Designing a minibinder for a Fibrisoma CHAD domain

A phenylalanine, set between arginines on one of the target's helices, marks this site on a CHAD domain-containing protein from Fibrisoma. Around it lie leucines, methionines, glutamines and further basic side chains. The starting binder has 65 residues and meets the site with two helices and their adjoining loops.

Target sequence: MASTINSIPLLSITTLLADYDQWLAFLKTSQRTSRRYERQLTKIGKRYPYLASLSDYLRSCMRQRSQFFGRLAVLLSEKADKLRNEPTNDVLIQRLTQAHPTMQQVISQMKQAFADLTESYRTLPVPVVAADTLSLMPPISLQ

Starting binder: MKKIEKLLLKLIKRLFNNGGSDNDPKVKKMQDLIIEMLDIQFDEDEDSESAKELIEEAEEELDED

The predicted pose of the binder on its target:
Amino acid sequence: MASTINSIPLLSITTLLADYDQWLAFLKTSQRTSRRYERQLTKIGKRYPYLASLSDYLRSCMRQRSQFFGRLAVLLSEKADKLRNEPTNDVLIQRLTQAHPTMQQVISQMKQAFADLTESYRTLPVPVVAADTLSLMPPISLQ
Amino acid sequence: MKKIEKLLLKLIKRLFNNGGSDNDPKVKKMQDLIIEMLDIQFDEDEDSESAKELIEEAEEELDED
């Protein structure tokens, strides 16, 4: 069984679980946000026919990312749950420690990809009604 | 492990840069590869046949098709 003095420094269980909880919160929040944008894009495409094709494209992108975020969240939840149930599992702790930099990079890329998609949604060229902004502010275009 | 990390990051970039329909079989295949490669990093000592097959499949997918 690996000890804490092997060739790779072990992360604490507290650090691992805190990071996994942060990553899961991002994934789950991004899924909820994506589903909300999908509903709004459906409405936008119906209200503004000149945006129907672009709205359909963005909606498909939102759904694809939401599907992937959900699959990744299941995987991360399984690892976090196993660690909580087996806090003395040194092999698991070592595996999660070794994978941790990779997971940080993966999550960083997911955040960037979601930000890029959100920007495409926010910059959708919908008509702007500046004089009535409080009641007619769609979630993506109030500039 | 660094090779798998590089392939993972390239697959993720490819997955999201090409947009894509949620029903596109190529999108689903890339998602499957990414999840399977992460799972190997977390759960298994290296199964050299399974890891080799995933690495080869990832390299094939990353070649422009």

All structures and outcomes here are computer predictions, not measurements. Each trial changes the binder and is compared with the template, the best design so far.

1. What do L9M and G19A do? The pair is predicted to be neutral. On the binder's first helix, Met9 lies against the target's Gln105, Val106 and Gln109, as the similarly hydrophobic Leu9 does. In the following loop, Ala19 settles against the target's Tyr57 and Cys61, which glycine only grazes. The starting design remains the template.

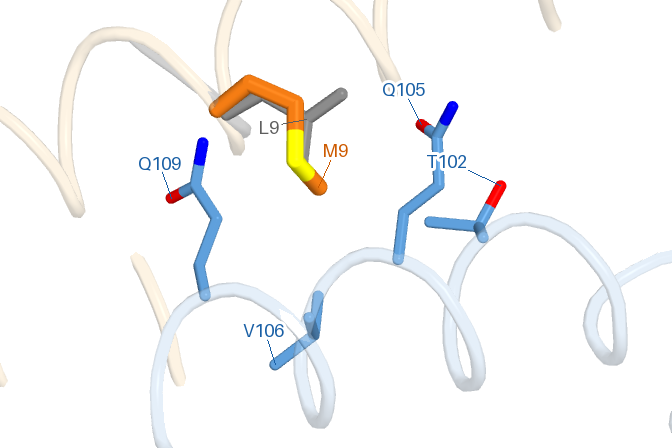
L9M beside the target's Thr102, Gln105, Val106 and Gln109, with the old side chain gray, the new one orange and target residues blue. Throughout, dashed lines are the polar contacts of just the one model drawn; a bond that most other predictions lack is treated as absent in the text.

2. How does the binder fare with D22L and I35L? Predicted affinity hardly moves, and neither change is kept. Loop residue 22 loses its salt bridge to the target's Arg63 and a backbone hydrogen bond to Ser60, but still leans on Arg63 and Gln64. On the second helix, Leu35 covers the target's Phe68, Arg71 and Leu72 just as isoleucine does.

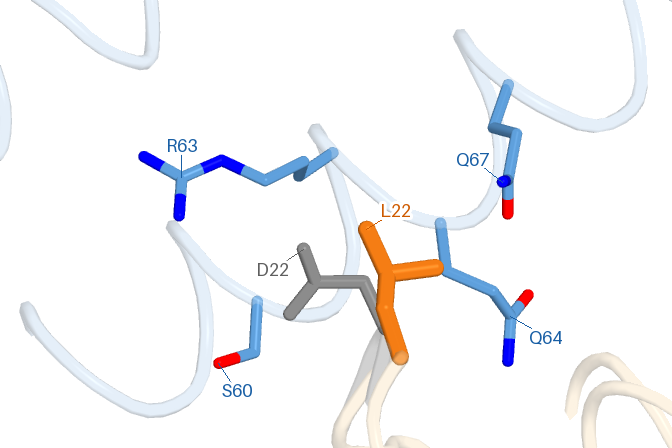
D22L with the target's Ser60, Arg63, Gln64 and Gln67.

3. What follows from F16A, D43E and D45V? The variant is predicted to bind more weakly and is dropped. The binder's Phe16 nestles among the target's Arg65, Phe68, Met110 and Ala113, a space alanine is too short to fill. Val45 gives up a salt bridge to the target's Arg95, while Glu43 keeps the one to Lys79. The emptied space is a plausible cause, though not an isolated one.

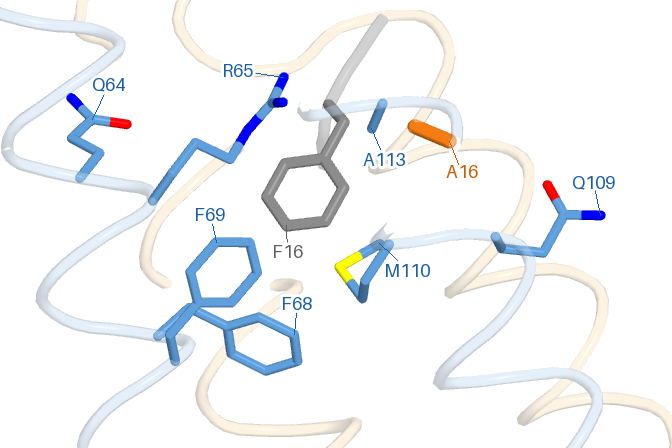
F16A among the target's Arg65, Phe68, Met110 and Ala113.

4. What about E5D, I34Y and L38F? Together they are computed to be unfavorable, so the template stays. Asp5 adds a hydrogen bond to the target's Thr102, and Tyr34 remains on Phe68. Phe38 reaches beyond the target's Leu75 to Leu72, Leu76 and Met103, but the binder's Phe42 loses touch with Leu75 and Met103. The neighboring rings may be competing for room.

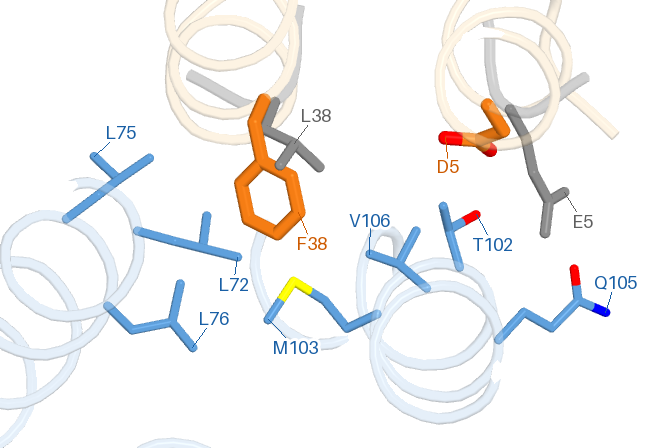
L38F and E5D near the target's Leu72, Leu75, Leu76, Thr102 and Met103.

5. Do L9F, K28Y and Q41N make a difference? They are predicted to be neutral and are not adopted. Phe9 keeps leucine's partners and adds the target's Thr102. Tyr28 removes a positive charge near the target's Arg71, while the shorter Asn41 draws back from Thr102. Small gains and losses may cancel.

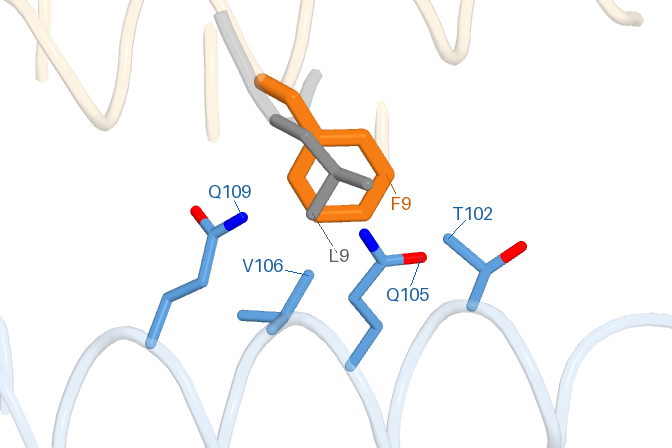
L9F against the target's Thr102, Gln105, Val106 and Gln109.

6. What happens with L8I and D32Q? Predicted affinity holds level, leaving the template as it is. Binder residue 8 only brushes the target in either form. Gln32 replaces aspartate's salt bridge to the target's Arg71 with a hydrogen bond, so an uncharged polar partner appears sufficient.

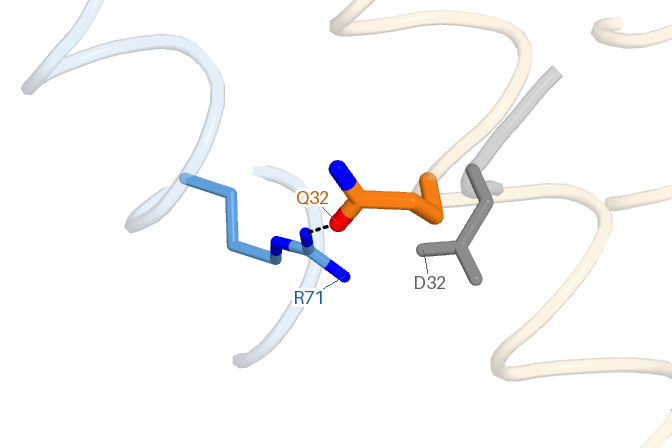
D32Q facing the target's Arg71.

7. Where do L9W and D43E lead? This variant is predicted to bind about as tightly as the template and is set aside. Trp9 rests on the target's Gln105 and Val106 but not Gln109, and the binder's Glu5 and Ile12 lose contacts, perhaps nudged by the bulky ring. Glu43 preserves the salt bridge to the target's Lys79.

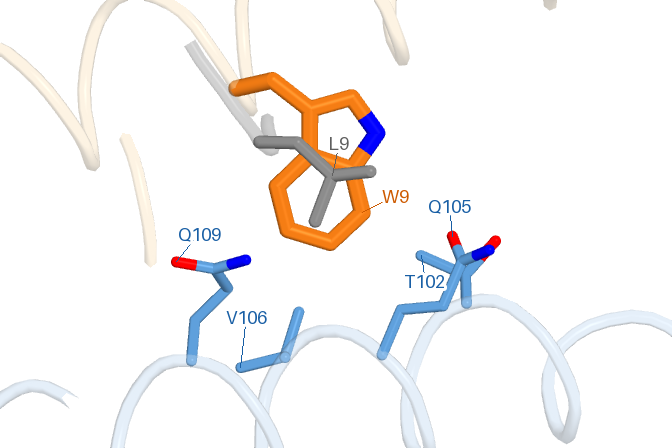
L9W near the target's Thr102, Gln105, Val106 and Gln109.

8. What is the effect of L9D, D43G and E44M? The combination is predicted to be deleterious and is discarded. Asp9 hydrogen-bonds to the target's Gln109 but abandons leucine's nonpolar contacts, including Val106. Met44 barely reaches the target, and the salt bridges from binder positions 43 and 45 to Lys79 and Arg95 disappear. Since varied hydrophobic residues are tolerated at position 9, a charge there is a reasonable suspect.

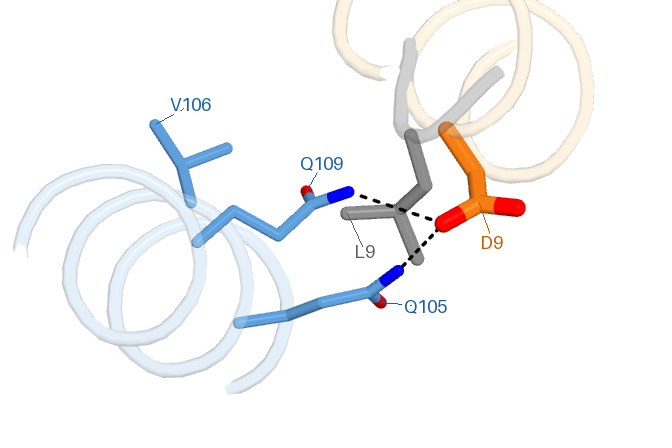
L9D with the target's Gln105, Val106 and Gln109.

9. How do Q41L and F42M turn out? Predicted affinity rises, and this variant becomes the template. At the end of the second helix, Leu41 adds the target's Ala99 to glutamine's contact with Thr102. Met42 holds the target's Lys79, Leu96 and Met103 while giving up the ring's contacts with Leu75, Leu76 and Ala99. A flexible chain may fit this hydrophobic hollow more comfortably, although either change could be responsible.

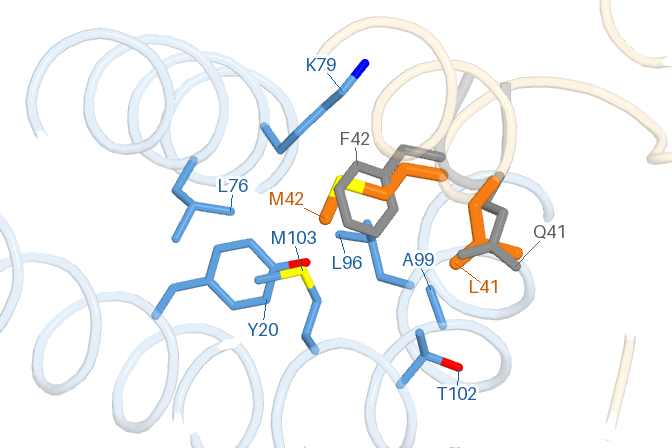
F42M and Q41L among the target's Leu76, Lys79, Leu96, Ala99, Thr102 and Met103.

10. What comes of D22N, D32T and L41Q? The set is predicted to be neutral and is not carried forward. Asn22 loses the salt bridge to the target's Arg63 but hydrogen-bonds to the backbone there, and Thr32 trades its predecessor's salt bridge to Arg71 for a hydrogen bond. Gln41 retains the target's Ala99 and Thr102. That this reversal passes unnoticed hints that Met42 matters more than Leu41.

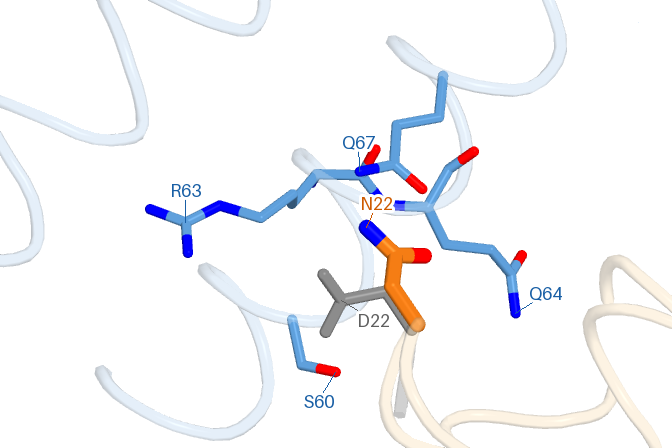
D22N beside the target's Ser60, Arg63, Gln64 and Gln67.

11. And K2E, K13Y and D22Y? Computed affinity is about the same, so the template stands. Binder positions 2 and 13 make little or no contact before or after. Tyr22 stays against the target's Arg63 and Gln64, with a hydrogen bond to Arg63 replacing the salt bridge. Position 22 seems not to need its charge.

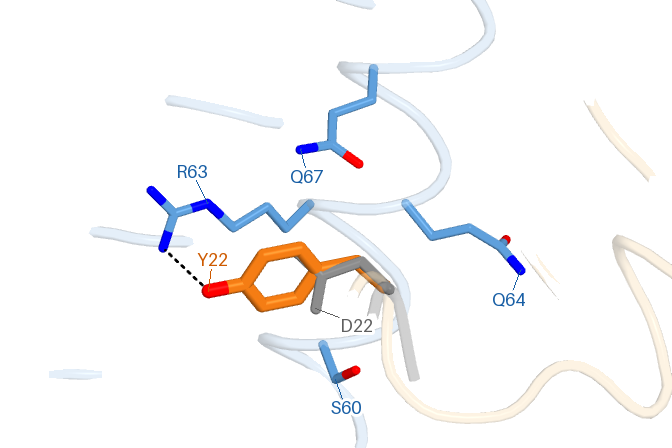
D22Y near the target's Ser60, Arg63, Gln64 and Gln67.

12. What do D39Y and D43E bring? Predicted affinity falls sharply, and the variant is rejected. In the template, Asp39 lies against the target's Leu75, and both aspartates pair with Lys79. The variant has no reliably modelled placement, so its contacts are unknown. Because D43E is tolerated in trial 7, the likelier cause is swapping the small, acidic Asp39 for a large ring.

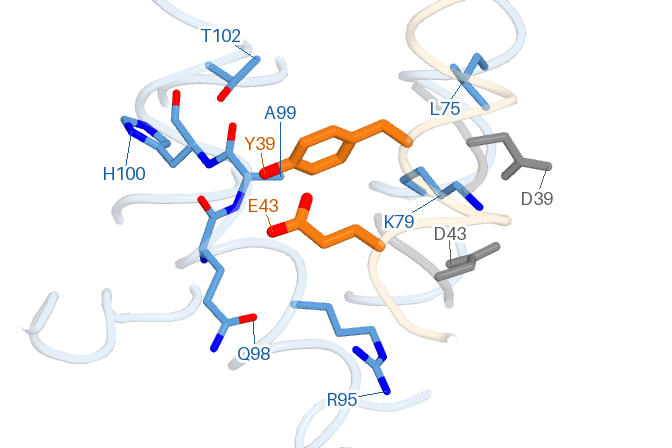
D43E and D39Y laid onto the template's pose, near the target's Leu75, Lys79 and Arg95.

13. How does the design respond to L9V, M42K and D43N? They are computed to be strongly unfavorable, and none is kept. The binding arrangement is too uncertain to read. Lys42 would put a positive charge where methionine meets the target's Leu96 and Met103, right beside Lys79. That seems the main liability, though Val9 shortens a hydrophobic contact and Asn43 removes a charge partner for Lys79.

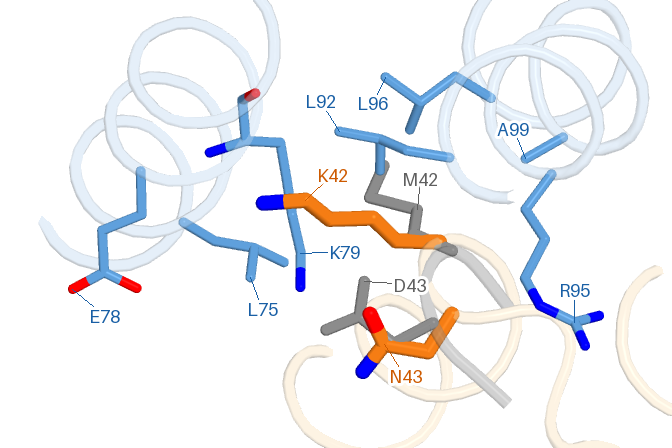
M42K and D43N laid onto the template's pose, near the target's Lys79, Arg95 and Leu96.

14. What results from G19T, D43G and E44G? The trio is predicted to be beneficial and gives a new template. Thr19 rests on the target's Tyr57. Gly43 forfeits the salt bridge to Lys79, but the target's Arg95 gains backbone hydrogen bonds with the binder's Ile40 and Gly44, plus a salt bridge with Glu46. Met42 also reaches the target's Leu76. The glycines may let the loop curl around Arg95, though their share cannot be separated from that of Thr19.

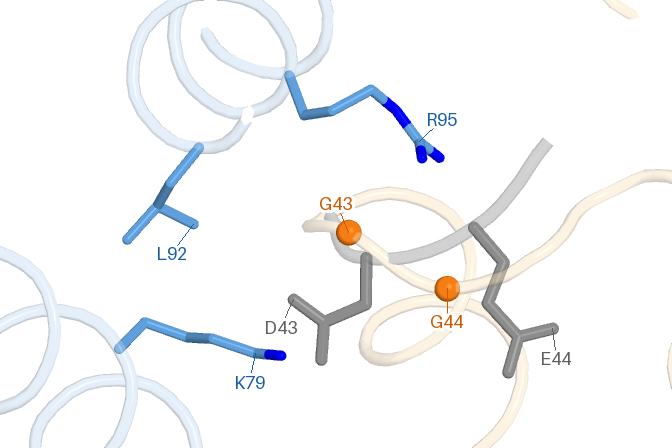
D43G and E44G by the target's Lys79, Leu92 and Arg95.

15. What do I12V, F16L and N18S do together? The variant is predicted to bind more tightly and takes over as the template. Val12 keeps the target's Val106 and Gln109, and Ser18 only skims Gln64. Leu16 retains the target's Arg65, Met110 and Ala113, exchanging Phe68 for Gln109. Backbone hydrogen bonds appear from the binder's Lys13 to Gln109 and Gly20 to Gln64. Slightly smaller hydrophobic side chains may let the first helix sit closer.

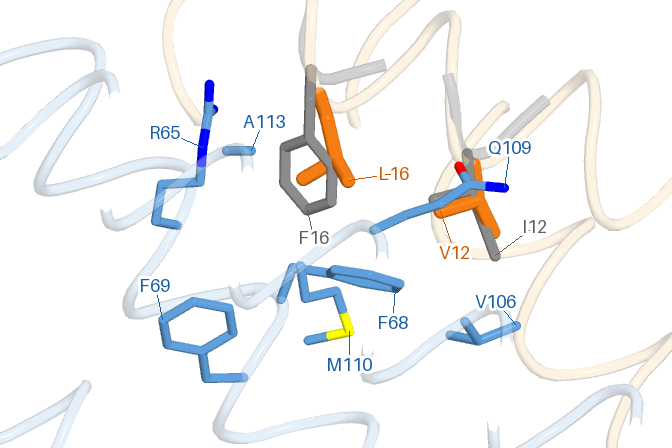
F16L and I12V with the target's Arg65, Phe68, Val106, Gln109, Met110 and Ala113.

16. What happens with K28D, D32K and M37Y? Predicted affinity falls, and the template is retained. Asp28 gains a salt bridge to the target's Arg71, but Lys32 replaces the existing one with a like charge. Position 37 has no lasting target contact either way. Repulsion at position 32, where uncharged residues are tolerated, may outweigh the new pairing, and the backbone bonds from the binder's Lys13 and Gly20 are also lost.

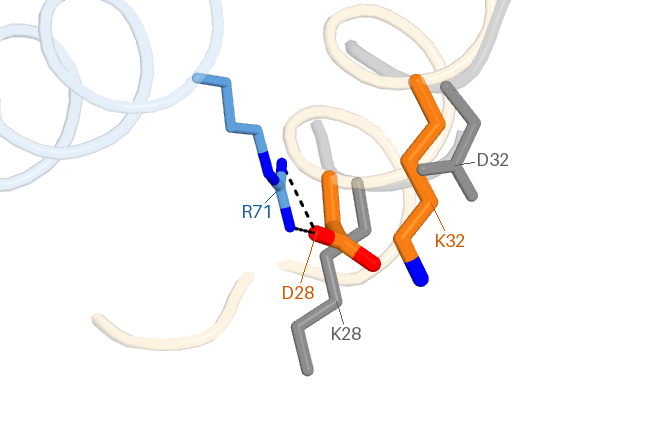
D32K and K28D around the target's Arg71.

The best design is the template from trial 15, carrying I12V, F16L, N18S, G19T, Q41L, F42M, D43G and E44G. It has a confidently modelled interface and is predicted to bind far more tightly than the starting binder.

Final binder: MKKIEKLLLKLVKRLLNSTGSDNDPKVKKMQDLIIEMLDILMGGDEDSESAKELIEEAEEELDED

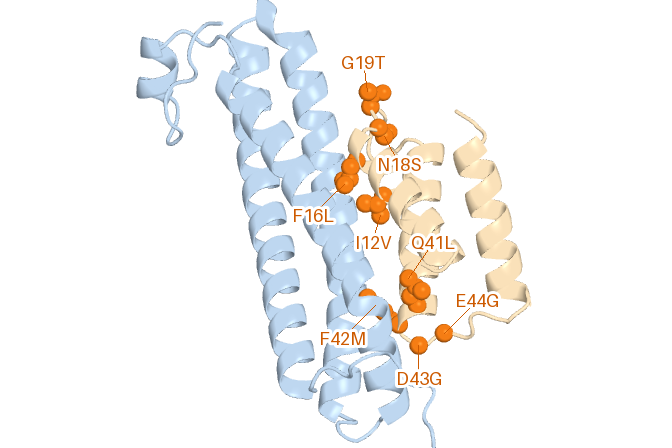
The final complex, with the target pale blue, the binder pale orange and side chains that differ from the start as orange spheres.

What does this target want from a binder? The predictions favor a hydrophobic face of mostly medium-sized side chains, with the caveat that every trial combines changes. Binder residues Leu15, Ile34 and Ile35 surround the target's Phe68. Leu9, Val12 and Leu16 follow the target helix from Thr102 to Ala113, while Leu38 and Met42 cover the patch formed by its Leu75, Leu76, Leu96 and Met103.

At the rim, the predictions favor aspartate at binder position 39 for the target's Lys79, an acidic or uncharged polar residue at 32 for Arg71, and a flexible loop offering backbone and Glu46 to Arg95. Position 22 accepts varied chemistry, and position 9 takes larger hydrophobic residues. The changes to avoid, judging by variants with weaker predicted binding, are a charge at 9 or 42, alanine at 16, lysine at 32, tyrosine at 39, and a ring at 38 alongside another at 42.